# Mutating a minibinder against Cadherin-23

The target was a cadherin domain of human Cadherin-23: SPFGYNVSVNENVGGGTAVVQVRATDRDIGINSVLSYYITEGNKDMAFRMDRISGEIATRPAPPDRERQSFYHLVATVEDEGTPTLSATTHVYVTIVDENDNAPMF

The starting binder was: NKKKKEEDARLIRQIKKIIRMIIEQIKEIKQASPEDRPADIKELIKMLILLAKLIIKFIKSQQ

Co-folded model of the target and the binder:
Amino acid sequence: SPFGYNVSVNENVGGGTAVVQVRATDRDIGINSVLSYYITEGNKDMAFRMDRISGEIATRPAPPDRERQSFYHLVATVEDEGTPTLSATTHVYVTIVDENDNAPMF
Amino acid sequence: NKKKKEEDARLIRQIKKIIRMIIEQIKEIKQASPEDRPADIKELIKMLILLAKLIIKFIKSQQ
Repeated sequence: SPFGYNVSVNENVGGGTAVVQVRATDRDIGINSVLSYYITEGNKDMAFRMDRISGEIATRPAPPDRERQSFYHLVATVEDEGTPTLSATTHVYVTIVDENDNAPMF
Repeated sequence: NKKKKEEDARLIRQIKKIIRMIIEQIKEIKQASPEDRPADIKELIKMLILLAKLIIKFIKSQQ
């Protein structure tokens, strides 16, 4: 999506949990290109990893003991194999939801 | 012909790009924490599969 992705992730999910799949749809990138995806901004404390081939963003395993951050604004970039290289960016907004703070309610 | 040369050149660029990505991924695996290494290896396997597919495509295009 040219306007970006809005996703929520529960705080207690394990590492390697899929968050979102970013997909290039710009014709300037081209169909049948070899694409590489990466996070260029907003990945504070390396909370996420991005698969360079698929464009999948996932949580990292067992991060360092740090204060929780409840919101991330990531910028993802994709590049093709052209000369010159063509690229595009999109935005990924991740909200961390604390599902374990709430007791069941009647 | 011109179209064939352009297609071959594109395939070579694609192969070169994936080889560079593989080299970078191997460096990343050497530096990876034990917790990150399985995901990094999984990603490398995807890159190797893509490389194999591109090489096969290039070989077929030369026949």

Every structure and outcome here came from computational prediction, not laboratory measurement.

## Isoleucine 18 to leucine, lysine 46 to arginine, leucine 51 to methionine

Together, these mutations were predicted to leave the binder holding less tightly than the starting design, which remained our baseline. The binder's Arg46 kept lysine's salt bridge to target Asp51 and reached target Ser54, while positions 18 and 51 still made little or no contact. Elsewhere, binder Lys17 and Gln25 lost hydrogen bonds to target Glu79 and Arg52, which may explain the decline.

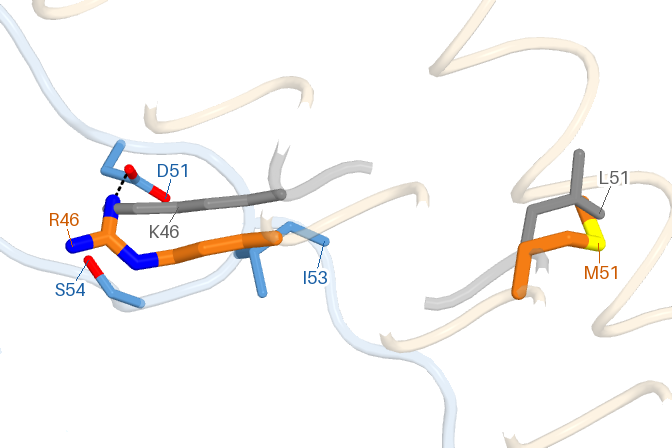
Lysine 46 to arginine and leucine 51 to methionine, with old side chains gray, new ones orange, and target Asp51, Ile53 and Ser54 blue. These views use one predicted model apiece and draw its polar contacts as dashes; the text counts only contacts that most of the models share.

## Arginine 10 to leucine

The predicted effect of this mutation on binding was negative. On the binder's first helix, Arg10 had hydrogen-bonded to target Ser33 and formed a salt bridge with target Glu81. Leucine could only rest against the glutamate, likely a poor exchange for a complementary charge.

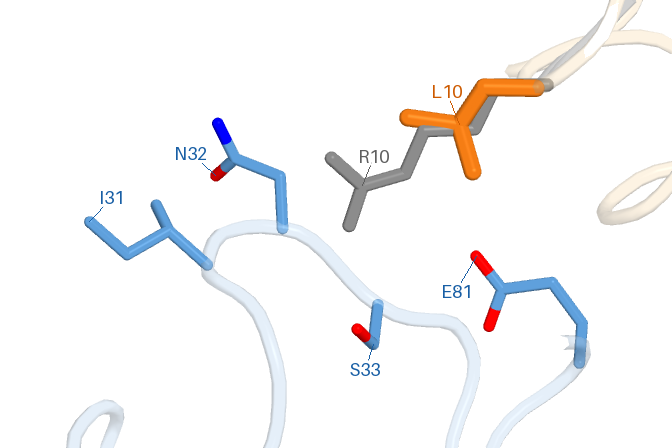
Arginine 10 to leucine, with target Ser33 and Glu81.

## Alanine 39 to tryptophan

This mutation came out looser than the baseline in the prediction. On the binder's second helix, tryptophan kept alanine's contact with target Arg49 and also reached target Gly16. But binder Arg10 switched hydrogen-bond partners and binder Gln25 lost its bond to target Arg52, suggesting that the bulky ring shifted the fit.

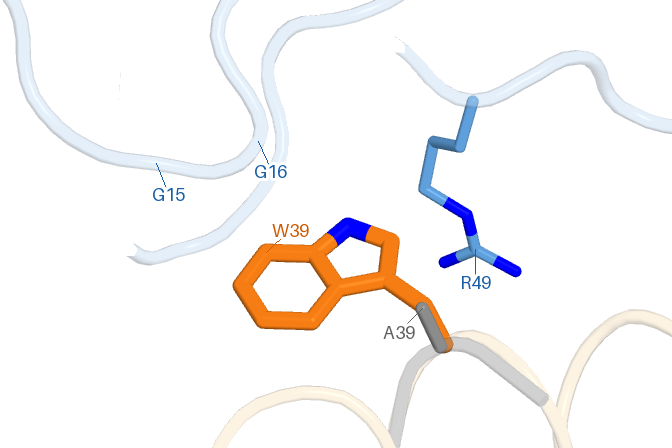
Alanine 39 to tryptophan, with target Gly15, Gly16 and Arg49.

## Glutamine 14 to threonine, aspartate 36 to histidine

This variant was predicted to bind far less strongly, and it could not be placed reliably on the target. The binder's Gln14 had hydrogen-bonded to target Glu81 and the backbone of target Asn32, while its Asp36 had paired with target Arg60. Threonine is shorter than glutamine and histidine lacks the negative charge, so either mutation could have removed an anchor.

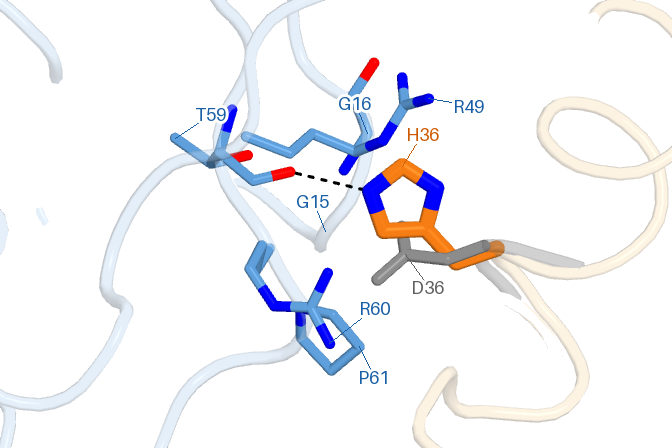
Aspartate 36 to histidine, with the old binder laid onto the new pose beside target Arg49, Arg60 and Pro61.

## Leucine 11 to phenylalanine, glutamate 43 to threonine

Following these mutations, the complex showed improved predicted binding, and both entered the baseline. Binder Glu43 had formed a salt bridge with target Arg49, but it also sat close to the negative charge of target Asp51. Small, neutral threonine gave up the bridge and hydrogen-bonded to that aspartate. Relief of repulsion is a plausible explanation, although we cannot exclude a contribution from binder Phe11, which made no lasting target contact.

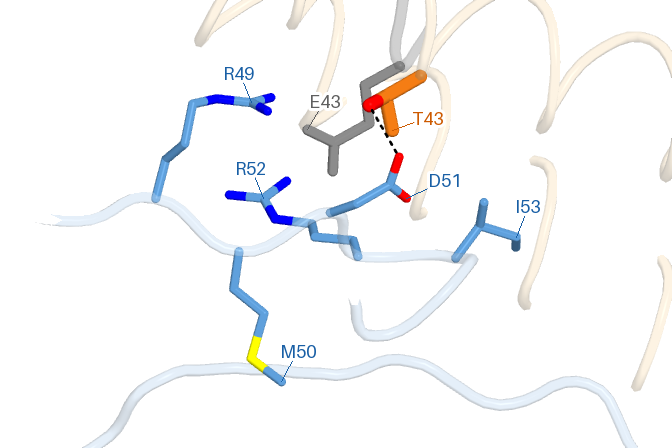
Glutamate 43 to threonine, with target Arg49, Asp51 and Arg52.

## Glutamate 24 to aspartate, aspartate 40 to leucine, lysine 46 to arginine

This combination seemed to do nothing for predicted binding, so the baseline stood. Binder position 40 traded a salt bridge with target Arg49 for packing against it. Binder Arg46 kept the pairing with target Asp51 and hydrogen-bonded to target Ser54, while Asp24 only grazed the target. A flat result like this can mean either small effects or opposing ones.

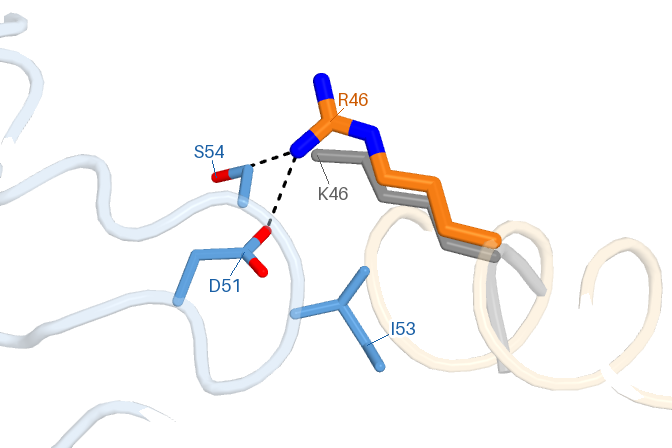
Lysine 46 to arginine, with target Asp51, Ile53 and Ser54.

## Aspartate 40 to leucine

Alone, this mutation was predicted to leave the binder holding more tightly, and it joined the baseline. Binder Leu40 lay against target Arg49, while binder Asp36 gained packing against that arginine and target Pro61. Why might losing a salt bridge help? Arginine has a hydrocarbon stem that suits leucine, and Asp36 could still pair with its charged tip. The accompanying mutations in the previous step had apparently masked this benefit.

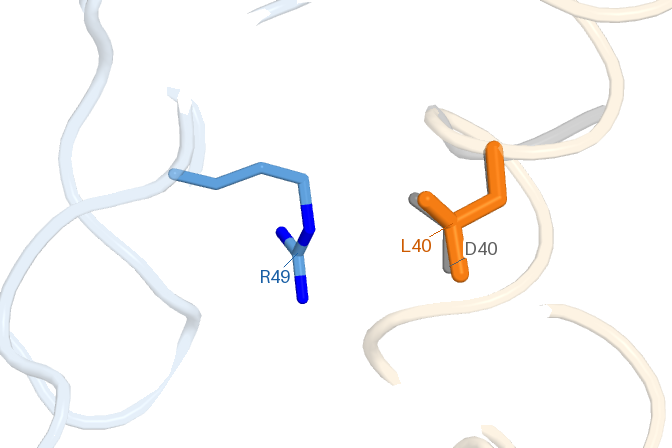
Aspartate 40 to leucine, with target Arg49.

## Methionine 21 to tyrosine, aspartate 36 to valine

The computed effect of this pair on binding was strongly negative, and no dependable bound arrangement emerged. Binder Met21 had nestled against target Ser36, Arg52 and Ile53, where a rigid ring might fit poorly. Valine could not reproduce binder Asp36's salt bridges to target Arg49 and Arg60. Replacing this aspartate had again accompanied a large loss, though again with another mutation present.

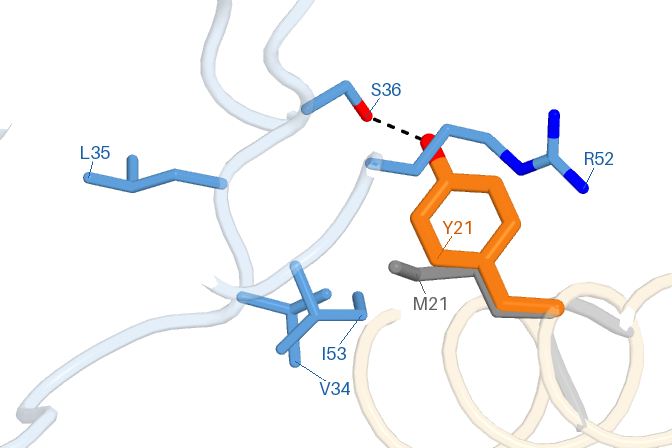
Methionine 21 to tyrosine, with the old binder laid onto the new pose beside target Ser36, Arg52 and Ile53.

## Lysine 5 to alanine, lysine 46 to arginine

This pair was indistinguishable from the baseline in predicted binding and was not kept. Binder position 5 had no stable partner on the target with either side chain. Binder Arg46 preserved the salt bridge to target Asp51, suggesting that either positive residue could serve.

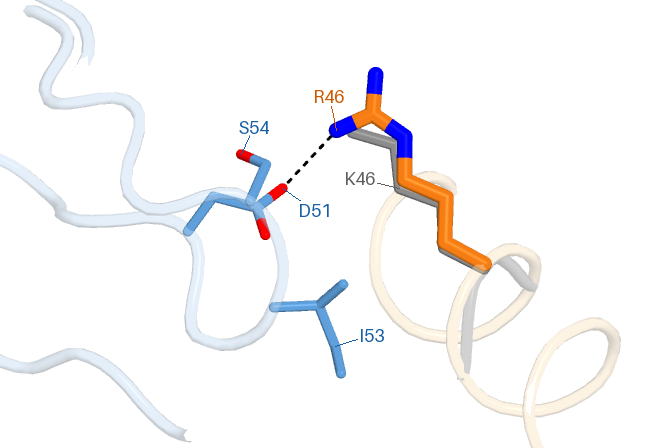
Lysine 46 to arginine, beside target Asp51, Ile53 and Ser54.

## Glutamate 6 to alanine, proline 34 to lysine, lysine 46 to arginine

This variant was expected to bind about as strongly as the baseline, which stayed in place. Binder positions 6 and 34 made no persistent target contact, and position 46 again kept its salt bridge. Binder Asp36 let go of target Arg49 while binder Lys57 gained a hydrogen bond to target Asn32, changes that may have offset each other.

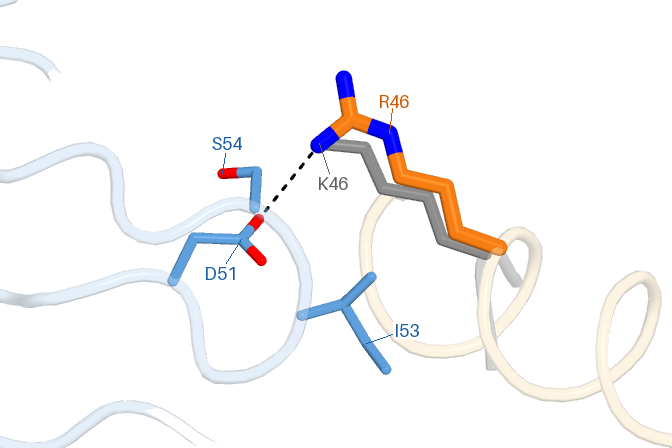
Lysine 46 to arginine, shown with target Asp51, Ile53 and Ser54.

## Isoleucine 18 to leucine, lysine 46 to arginine, leucine 54 to valine

Following these mutations, the modelled complex showed slightly improved binding, and all three were carried forward. Binder Leu18 settled against target Val34, which binder position 54 still only brushed. Binder Arg46 added packing against target Ser54, and binder Arg13 gained a hydrogen bond to the backbone of target Glu81. No single mutation can take the credit, especially since those at 18 and 46 had also appeared in the unfavorable first step.

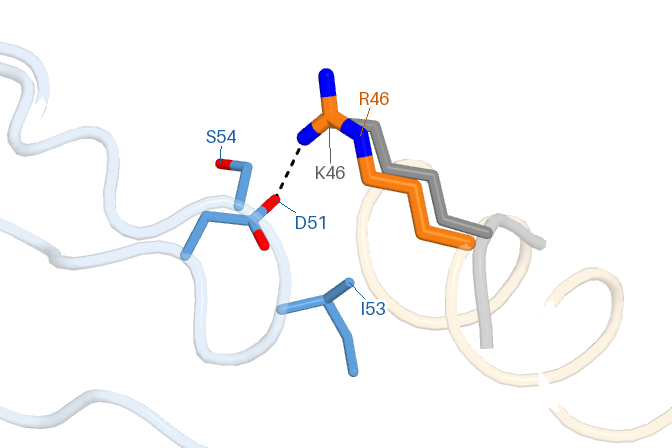
Lysine 46 to arginine, alongside target Asp51, Ile53 and Ser54.

## Arginine 46 to valine, valine 54 to tryptophan

This change seemed to hurt predicted binding badly. Binder Val46 could not pair with target Asp51. Binder Trp54 spread across target Asn32, Ser33 and Val34, while binder Arg10 lost its bonds to target Ile31 and Glu81. The missing charge, crowding of that target loop, or both could have been responsible.

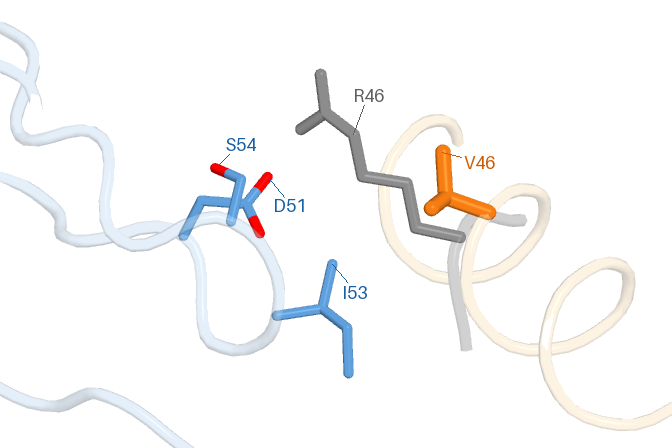
Arginine 46 to valine, with target Asp51, Ile53 and Ser54.

## Glutamate 6 to alanine

This mutation was predicted to leave the binder holding about as tightly, and it was not retained. Neither side chain engaged the target steadily. Contacts appeared elsewhere, including a salt bridge from binder Glu24 to target Arg52, but brought no evident benefit.

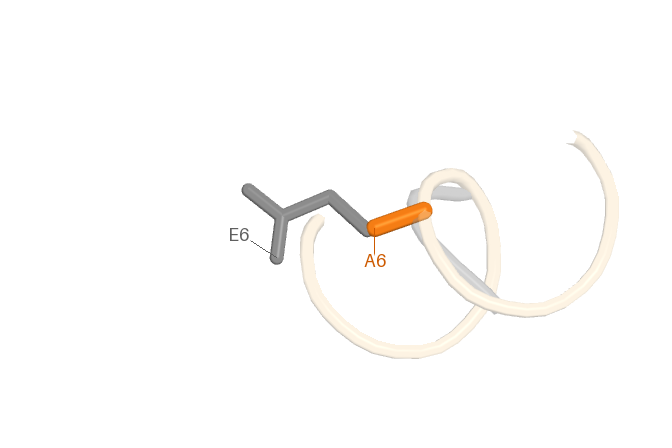
Glutamate 6 to alanine, with no target residue near enough to draw.

## Arginine 13 to lysine, glutamine 14 to methionine, threonine 43 to tryptophan

The predicted effect of these mutations on binding was sharply negative. Binder positions 13 and 14 lost their hydrogen bonds to target Glu81, and binder Arg10 lost its salt bridge there too. Binder Trp43 covered more of the target but gave up threonine's hydrogen bond to target Asp51. Added packing apparently could not replace the polar network, though we cannot apportion the loss.

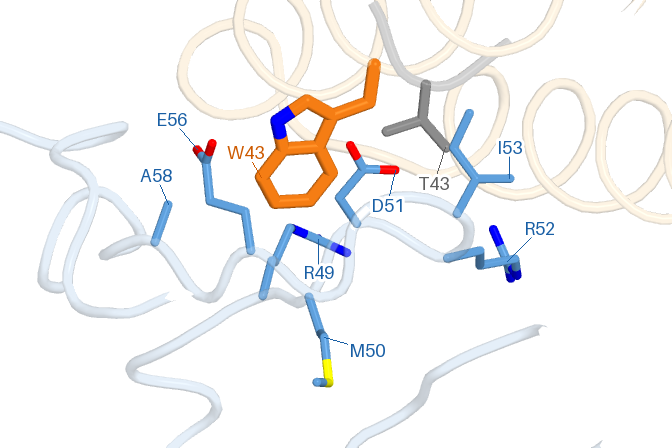
Threonine 43 to tryptophan, with target Arg49, Met50, Asp51 and Ala58.

## Arginine 10 to glutamine

This mutation came out slightly looser than the baseline in the prediction. Binder Arg10 had reached the backbone of target Ile31 and Asn32 and paired with target Glu81, whereas glutamine managed only a hydrogen bond to that glutamate. As with leucine earlier, losing charge and reach probably mattered.

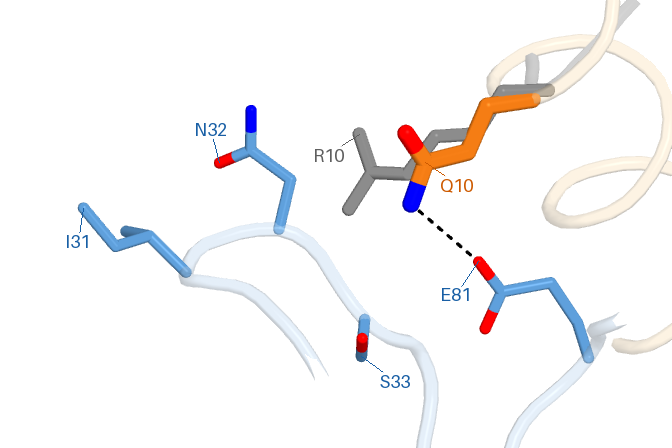
Arginine 10 to glutamine, with target Ile31, Asn32 and Glu81.

## Glutamate 28 to tyrosine

This variant was predicted to bind about as strongly, leaving the baseline unchanged. Binder Glu28 had formed salt bridges with target Arg49 and Arg52, while tyrosine merely skimmed the latter. Binder Glu24 picked up a salt bridge to target Arg52, which may have compensated.

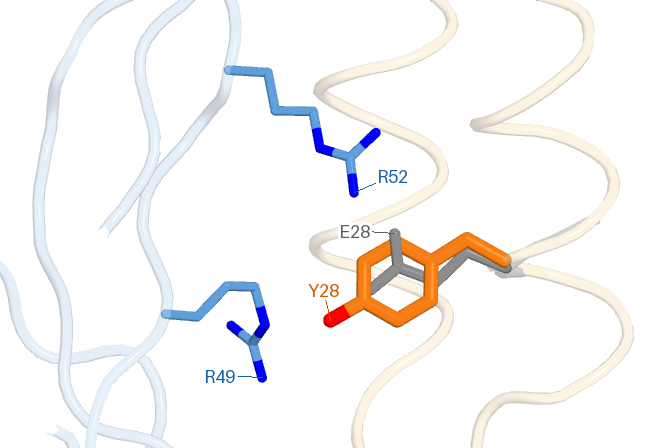
Glutamate 28 to tyrosine, with target Arg49 and Arg52.

## The final design and what the predictions favored

The best design came from the eleventh step: NKKKKEEDARFIRQIKKLIRMIIEQIKEIKQASPEDRPALIKTLIRMLILLAKVIIKFIKSQQ

It carried Phe11, Leu18, Leu40, Thr43, Arg46 and Val54, and its predicted binding was far better than the starting binder's.

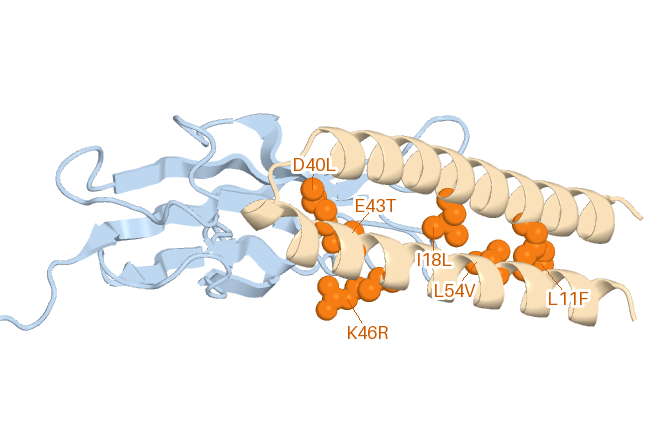
The final complex, with the target pale blue, the binder pale orange, and side chains that differ from the start as orange spheres.

So what did this target want? On the binder's first helix, the predictions favored long polar side chains facing the target loops around Asn32 and Glu81. The evidence was clearest for Arg10, while Arg13 and Gln14 were changed only in combinations and the well-connected Lys17 was never varied. Binder Leu18 and Met21 supplied nonpolar packing against target Val34 and Ser36.

On the second helix, they favored leucine at 40 against target Arg49. Less directly, they supported an acid at binder position 36 for target Arg49 and Arg60, a small neutral hydrogen-bonding residue at 43, and a positive charge at 46, the last two facing target Asp51.

The predictions argued against placing an acid beside that aspartate, removing the binder's charges at 10, 36 or 46, or crowding the interface. Tryptophan at binder position 39 was unfavorable alone, and large aromatics at 21, 43 and 54 each appeared in combinations that fared far worse.